Design review of a minibinder for a RelE/ParE family toxin

The starting design was a helical minibinder of 84 residues, set against a type II toxin-antitoxin system RelE/ParE family toxin from Lachnospiraceae.

Target sequence: MKRVEYSQLVKRKLLNLKMYIIEKYGEKKAKEIMTSITDRVDLLGSNEESGVSISRMYDIETDYWYIFTNHNYFIYRIEEQKVFIVQMFNEKEDFMMKLFGISGRTQESIDYWGE

Starting design: MTEKQKEKADELIEQIDKSDPSDAAELIIEVAELLGIEYDEEKIDELGELAAALRDGEALDKKAMARMAELFLDLYYEIDKALQ

Predicted starting complex, target first:
Amino acid sequence: MKRVEYSQLVKRKLLNLKMYIIEKYGEKKAKEIMTSITDRVDLLGSNEESGVSISRMYDIETDYWYIFTNHNYFIYRIEEQKVFIVQMFNEKEDFMMKLFGISGRTQESIDYWGE
Amino acid sequence: MTEKQKEKADELIEQIDKSDPSDAAELIIEVAELLGIEYDEEKIDELGELAAALRDGEALDKKAMARMAELFLDLYYEIDKALQ
């Protein structure tokens, strides 16, 4: 069982998310959602390969993985003595571009009429 | 480390999330310098060189991009320890 360590950026994003949920749905709902998130992320300490390998999914050479829970991606790396949660992105963000500078989009059909 | 240094570091770290990888790498190196973090200088130099190449539009292969992400993560971890 490895410890799960969160980066300071992820901790700040989680706090901001909690405050957003409090404002919109109240403290009880925020506690439930944040507990659900940390329970899922902390399971990586005993099941580090339960996420998605970015190397296998996107055919790039990287040691990064992700899980998805409660509308957010959590990008992590498996280290010898820990699982390190490096970054967190909302479901609407392009985490591949944010993390690796690689656009996830294929060549889109551009509207021939200029739209 | 002063309160002003921590506040500036926090501001720069927030900008990392809003930046493309080459800018993010330069920002995290700046944070390390601001905080006086002693970390492997050769790895910091390698990160800076990879970031500069990416910014200049050079075609980095997948191995180089993965190496860049690894160096970024290592430095981020050292910064994370310094801020606790």

The binder sat on the target through helices 1 and 4. On helix 1, Asp10 and Asp17 formed salt bridges with target Arg12 and Lys13. Helix 4 supplied most of the packing, with Ala69 against target Phe100, Leu73 against target Tyr64 and Val86, and Tyr77 against target Lys82 and Phe84.

All structures and mutation effects were inferred from computational prediction, and none was measured. Each round mutated the best binder so far, called the reference, and mutations were carried forward only where stated.

1. Proline 21, which grazed target Met97 and Gly101 from helix 2, was changed to methionine. The binder bearing it was predicted to engage the target about as tightly as the reference. Met21 rested against target Leu99, apparently to little net effect.

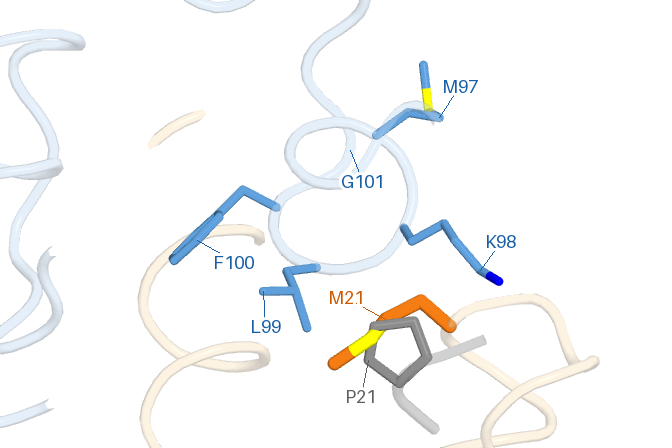
Proline 21 to methionine near target Met97 through Gly101, with the old side chain gray, the new one orange and target residues blue. These views use one predicted model apiece and draw its polar contacts as dashes; some don't hold up in repeat predictions, and the text doesn't count them.

2. Aspartate 10, salt-bridged to target Arg12, was changed to glutamate. In this variant, the binder's modelled hold was essentially unchanged. Glu10 made no lasting contact, suggesting that this bridge was dispensable.

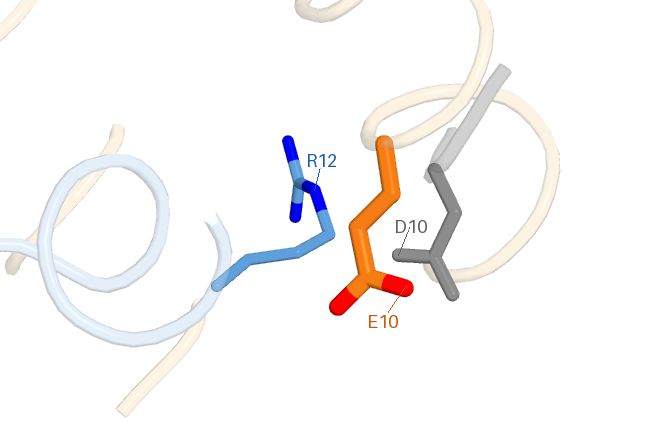
Aspartate 10 to glutamate beside target Arg12.

3. Proline 21, at the fringe of target Met97 and Gly101, was changed to tryptophan. The complex was predicted to bind less tightly than the reference. No reliable pose emerged, but the rigid indole may have been too bulky where flexible methionine fitted.

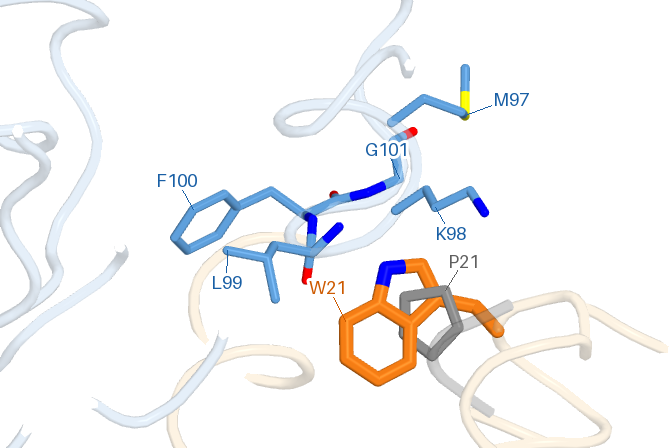
Proline 21 to tryptophan near target Met97 through Gly101.

4. This round combined aspartate 17 to histidine, lysine 18 to tyrosine, alanine 69 to isoleucine and leucine 73 to tryptophan. Asp17 had bonded to target Lys13 and Lys98, Ala69 had met target Phe100, and Leu73 target Tyr64 and Val86, while Lys18 had no regular partner. The binder was predicted to engage less tightly than the reference. Its placement was uncertain, and either the lost charge or crowding along helix 4 could have contributed.

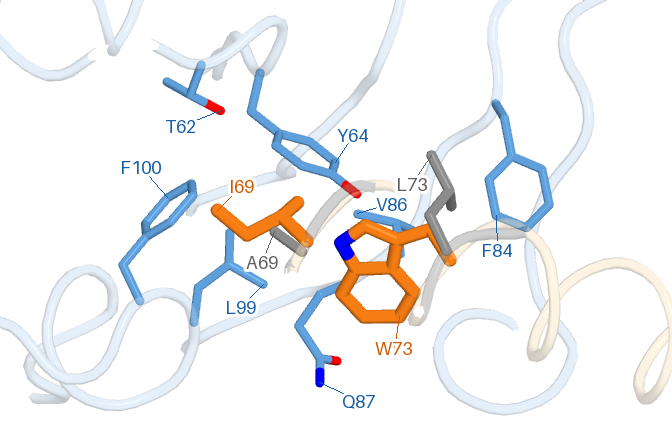
Leucine 73 to tryptophan and alanine 69 to isoleucine, laid onto the earlier pose near target Tyr64, Val86 and Phe100.

5. The mutations were serine 19 to tyrosine, methionine 65 to tyrosine, glutamate 70 to tyrosine and tyrosine 77 to glutamine. Ser19, in a loop, had no stable contact, Met65 lay against target Gly101, Glu70 brushed target Tyr64, and Tyr77 met target Lys82 and Phe84. The computed hold was far weaker. Without a dependable pose, the loss of the Tyr77 ring was only one possible cause.

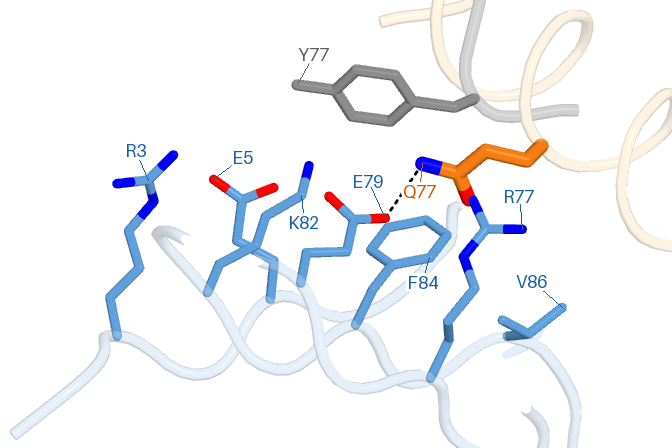
Tyrosine 77 to glutamine near target Arg77, Glu79, Lys82 and Phe84.

6. Isoleucine 16, a helix 1 residue with no consistent target contact, was changed to alanine. The complex was predicted to bind far more tightly, and this variant became the reference. Ala16 also lacked a partner, so its own contacts did not explain the gain. A smaller side chain may have let the helices settle differently: the new reference showed salt bridges from binder Glu14 to target Arg12 and from binder Asp74 to target Arg77.

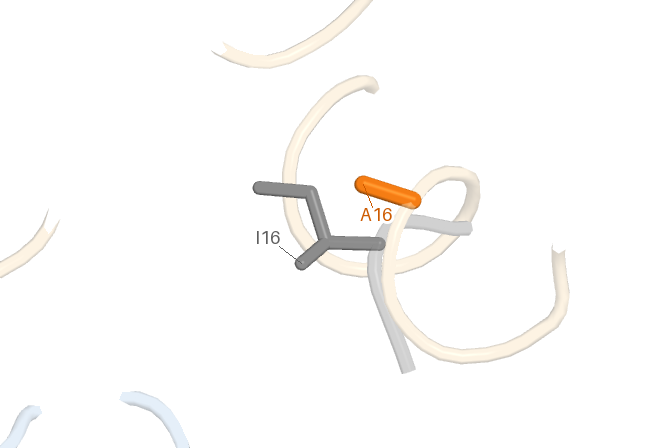
Isoleucine 16 to alanine, with no target residue near enough to draw.

7. Helix 4 received methionine 65 to isoleucine, glutamate 70 to phenylalanine, leucine 73 to isoleucine and aspartate 74 to isoleucine. Met65 had touched target Phe100 and Gly101, and Leu73 target Tyr64, Val86 and Leu99. Glu70 had hydrogen-bonded to target Thr62, and Asp74 had bonded to target Tyr64 and Arg77. The binder was predicted to engage far less tightly than the reference. The pose shifted, and although Phe70 and Ile73 still met target Tyr64, those polar bonds vanished. Hydrophobic packing probably could not replace them, though no mutation was isolated.

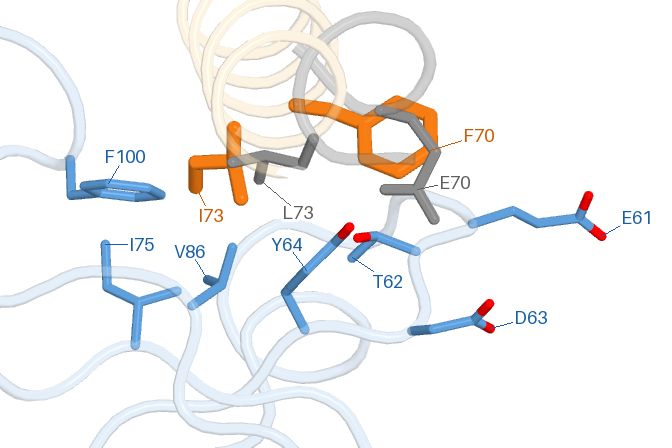
Glutamate 70 to phenylalanine and leucine 73 to isoleucine near target Thr62, Tyr64 and Ile75.

8. This round made glutamate 14 to tyrosine, methionine 65 to aspartate, tyrosine 76 to threonine and aspartate 80 to threonine. Glu14 had paired with target Arg12, Met65 had lain on target Phe100, and Tyr76 and Asp80 had hydrogen-bonded to the target backbone at Leu9 and Gln8. The modelled hold was far weaker. No clear pose was found; lost polar bonds or a charge beside target Phe100 were plausible causes.

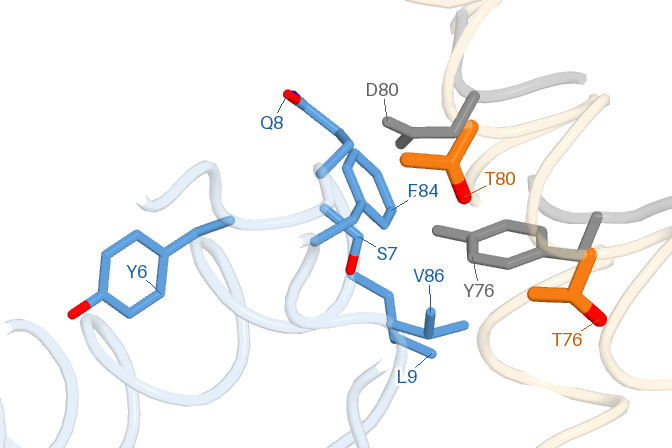
Aspartate 80 to threonine and tyrosine 76 to threonine near target Ser7, Gln8 and Leu9.

9. Alanine 66, resting on target Ile60, was changed to leucine. The complex was predicted to bind less tightly than the reference. Leu66 additionally reached target Tyr58, Phe100 and Ile102, so the contacts gave no obvious explanation. Its bulk may have strained a close fit.

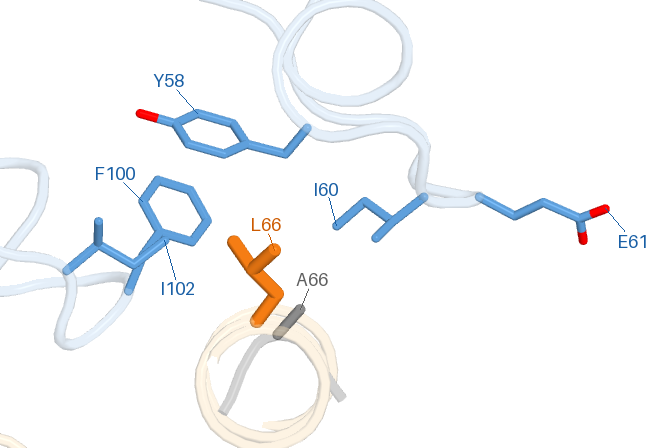
Alanine 66 to leucine among target Tyr58, Ile60, Phe100 and Ile102.

10. Tyrosine 76, which touched target Ser7 and Val86 and hydrogen-bonded to the backbone of target Leu9, was changed to tryptophan. The binder was predicted to engage far less tightly than the reference. Trp76 lay against target Leu9 and Val86 without that bond, and binder Tyr77 lost contact with target Arg77. The larger ring perhaps disturbed the seating of helix 4.

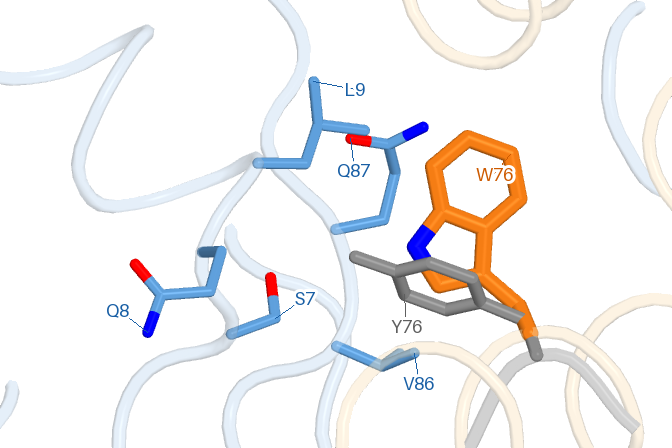
Tyrosine 76 to tryptophan near target Ser7, Leu9 and Val86.

11. Tyrosine 77, set against target Arg77, Glu79, Lys82 and Phe84, was changed to tryptophan. The computed hold was weaker. Trp77 kept those neighbours but lacked tyrosine's hydrogen bond to target Lys82, so the missing hydroxyl or the wider ring may have been responsible.

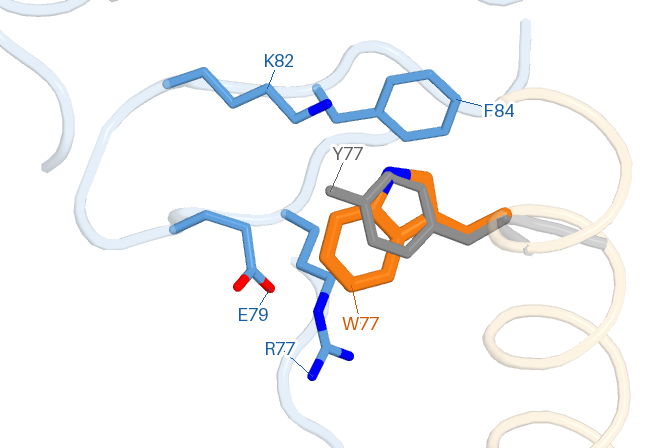
Tyrosine 77 to tryptophan among target Arg77, Glu79, Lys82 and Phe84.

12. Aspartate 17, which touched target Leu9 and bonded to target Lys13 and Gln87, was changed to glutamate. The complex was predicted to bind less tightly than the reference. Glu17 kept the bonds but left target Leu9 and approached target Glu93, where its longer reach probably brought repulsion.

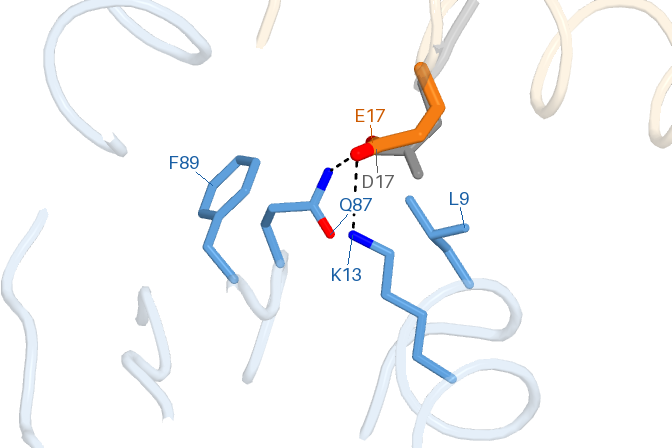
Aspartate 17 to glutamate near target Leu9, Lys13 and Gln87.

13. The mutations were alanine 66 to glutamate, leucine 73 to phenylalanine, glutamate 78 to aspartate and aspartate 80 to glutamate. Ala66 had met target Ile60, Leu73 target Tyr64, Val86 and Leu99, and Asp80 target Ser7, Gln8 and Phe84, while Glu78 had no regular partner. The binder was predicted to engage far less tightly than the reference. It could not be placed reliably, possibly because larger side chains crowded the interface.

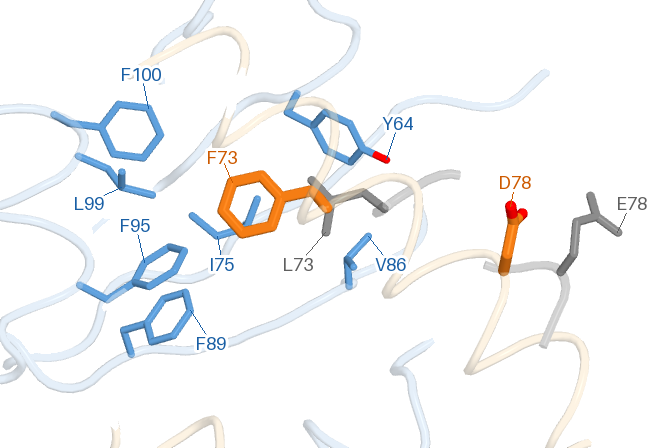
Leucine 73 to phenylalanine and glutamate 78 to aspartate, with target Tyr64, Val86 and Leu99.

14. This round combined aspartate 10 to tryptophan, glutamate 14 to tryptophan, proline 21 to leucine and leucine 73 to valine. Both acids had paired with target Arg12, Pro21 had skimmed target Met97 and Lys98, and Leu73 had met target Tyr64, Val86 and Leu99. The modelled hold was about the same. Both tryptophans lay on target Leu9 and Arg12, Leu21 reached target Phe100, and Val73 retained target Tyr64 and Val86. New packing may have offset the lost salt bridges.

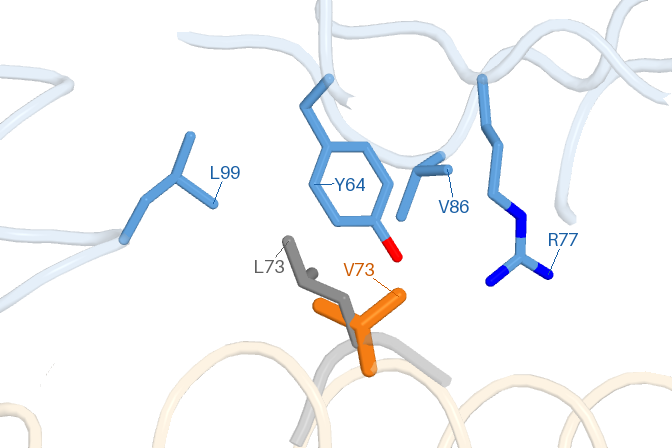
Leucine 73 to valine near target Tyr64, Val86 and Leu99.

15. Aspartate 17, the partner of target Leu9, Lys13 and Gln87, was changed to proline. The complex was predicted to bind far less tightly than the reference. Pro17 met only target Phe89, and the bridge from binder Glu14 to target Arg12 also disappeared. Besides removing the charge, proline likely distorted helix 1.

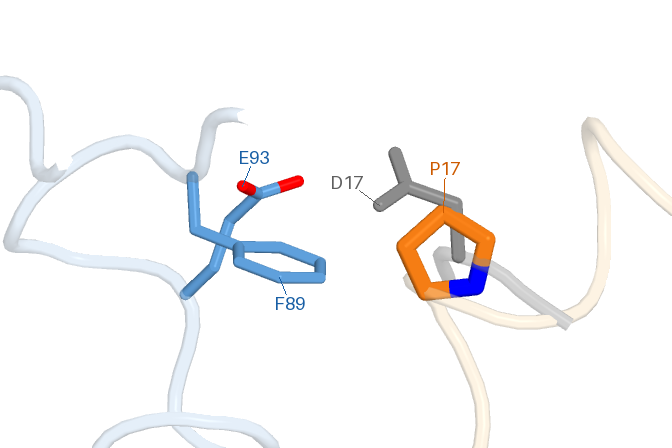
Aspartate 17 to proline near target Phe89 and Glu93, with the old binder laid onto the new pose.

16. The mutations were aspartate 10 to glutamate, glutamate 70 to threonine, phenylalanine 72 to leucine and tyrosine 76 to glutamine. Asp10 had paired with target Arg12, Glu70 had bonded to target Thr62 close to target Asp63, and Tyr76 had met target Ser7, Leu9 and Val86, while Phe72 had no stable contact. The binder was predicted to engage more tightly and became the reference. Glu10 kept the salt bridge, Thr70 kept the bond to target Thr62, Leu72 stayed clear, and Gln76 only brushed target Val86. Binder Ile13 now rested on target Leu9. Relief of repulsion from target Asp63 may have helped, but no single mutation could be credited.

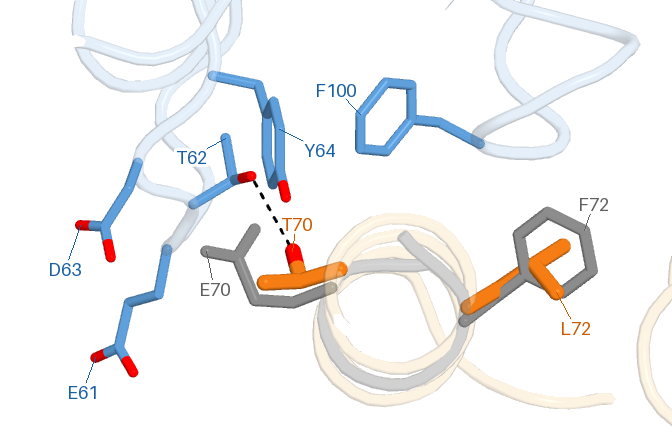
Glutamate 70 to threonine and phenylalanine 72 to leucine, with target Thr62, Asp63 and Tyr64.

17. This round made proline 21 to leucine, leucine 73 to proline, aspartate 74 to tyrosine and tyrosine 77 to alanine. Pro21 had grazed target Lys98, and the others had covered the target surface around Tyr64, Arg77, Phe84 and Val86. The computed hold was far weaker. No trustworthy pose remained, plausibly because helix 4 gained a proline while losing packing and a salt bridge.

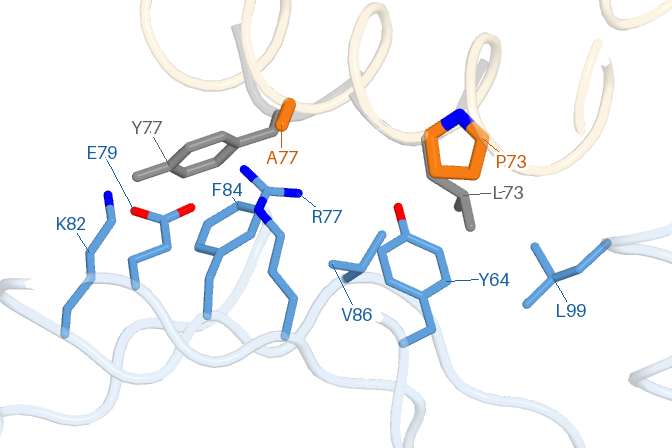
Leucine 73 to proline and tyrosine 77 to alanine near target Tyr64, Arg77, Phe84 and Val86.

18. Isoleucine 13, which leaned on target Leu9, was changed to leucine. The complex was predicted to bind less tightly than the reference. Leu13 made no lasting contact, suggesting that isoleucine's branching suited this spot better.

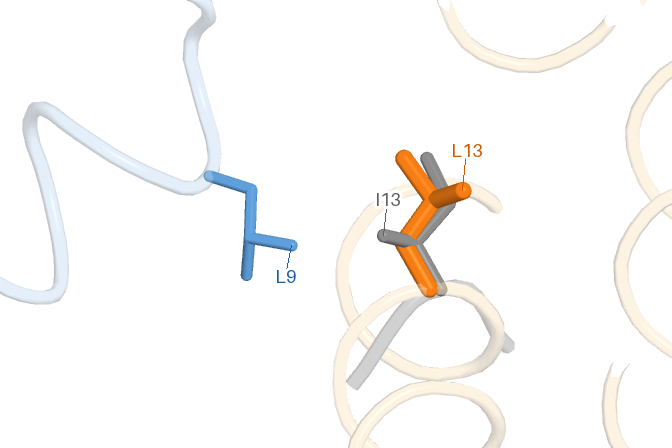
Isoleucine 13 to leucine beside target Leu9.

The best design came from round 16 and was predicted to bind far more tightly than the start. It carried aspartate 10 to glutamate, isoleucine 16 to alanine, glutamate 70 to threonine, phenylalanine 72 to leucine and tyrosine 76 to glutamine.

Final design: MTEKQKEKAEELIEQADKSDPSDAAELIIEVAELLGIEYDEEKIDELGELAAALRDGEALDKKAMARMATLLLDLQYEIDKALQ

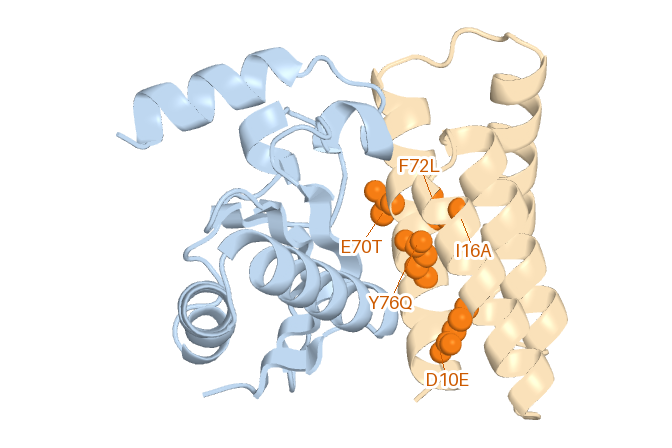
The final complex, with the target pale blue, the binder pale orange and side chains that differ from the start as orange spheres.

The predictions favored acidic residues on binder helix 1 facing target Arg12 and Lys13, especially the short Asp17, with Ile13 against target Leu9 and a small alanine at position 16. On helix 4 they favored a small Ala66 at target Ile60, an aliphatic side chain at position 73 over target Tyr64 and Val86, and Tyr77 beside target Lys82 and Phe84. The best design also had Met65 and Ala69 at target Phe100, a neutral polar Thr70 at target Thr62, Asp74 at target Arg77 and Asp80 at the backbone of target Gln8, though these positions were only varied in combination. The predictions disfavored tryptophan at binder positions 21, 76 and 77, extra bulk at 66, a longer acid at 17, and proline within either contacting helix.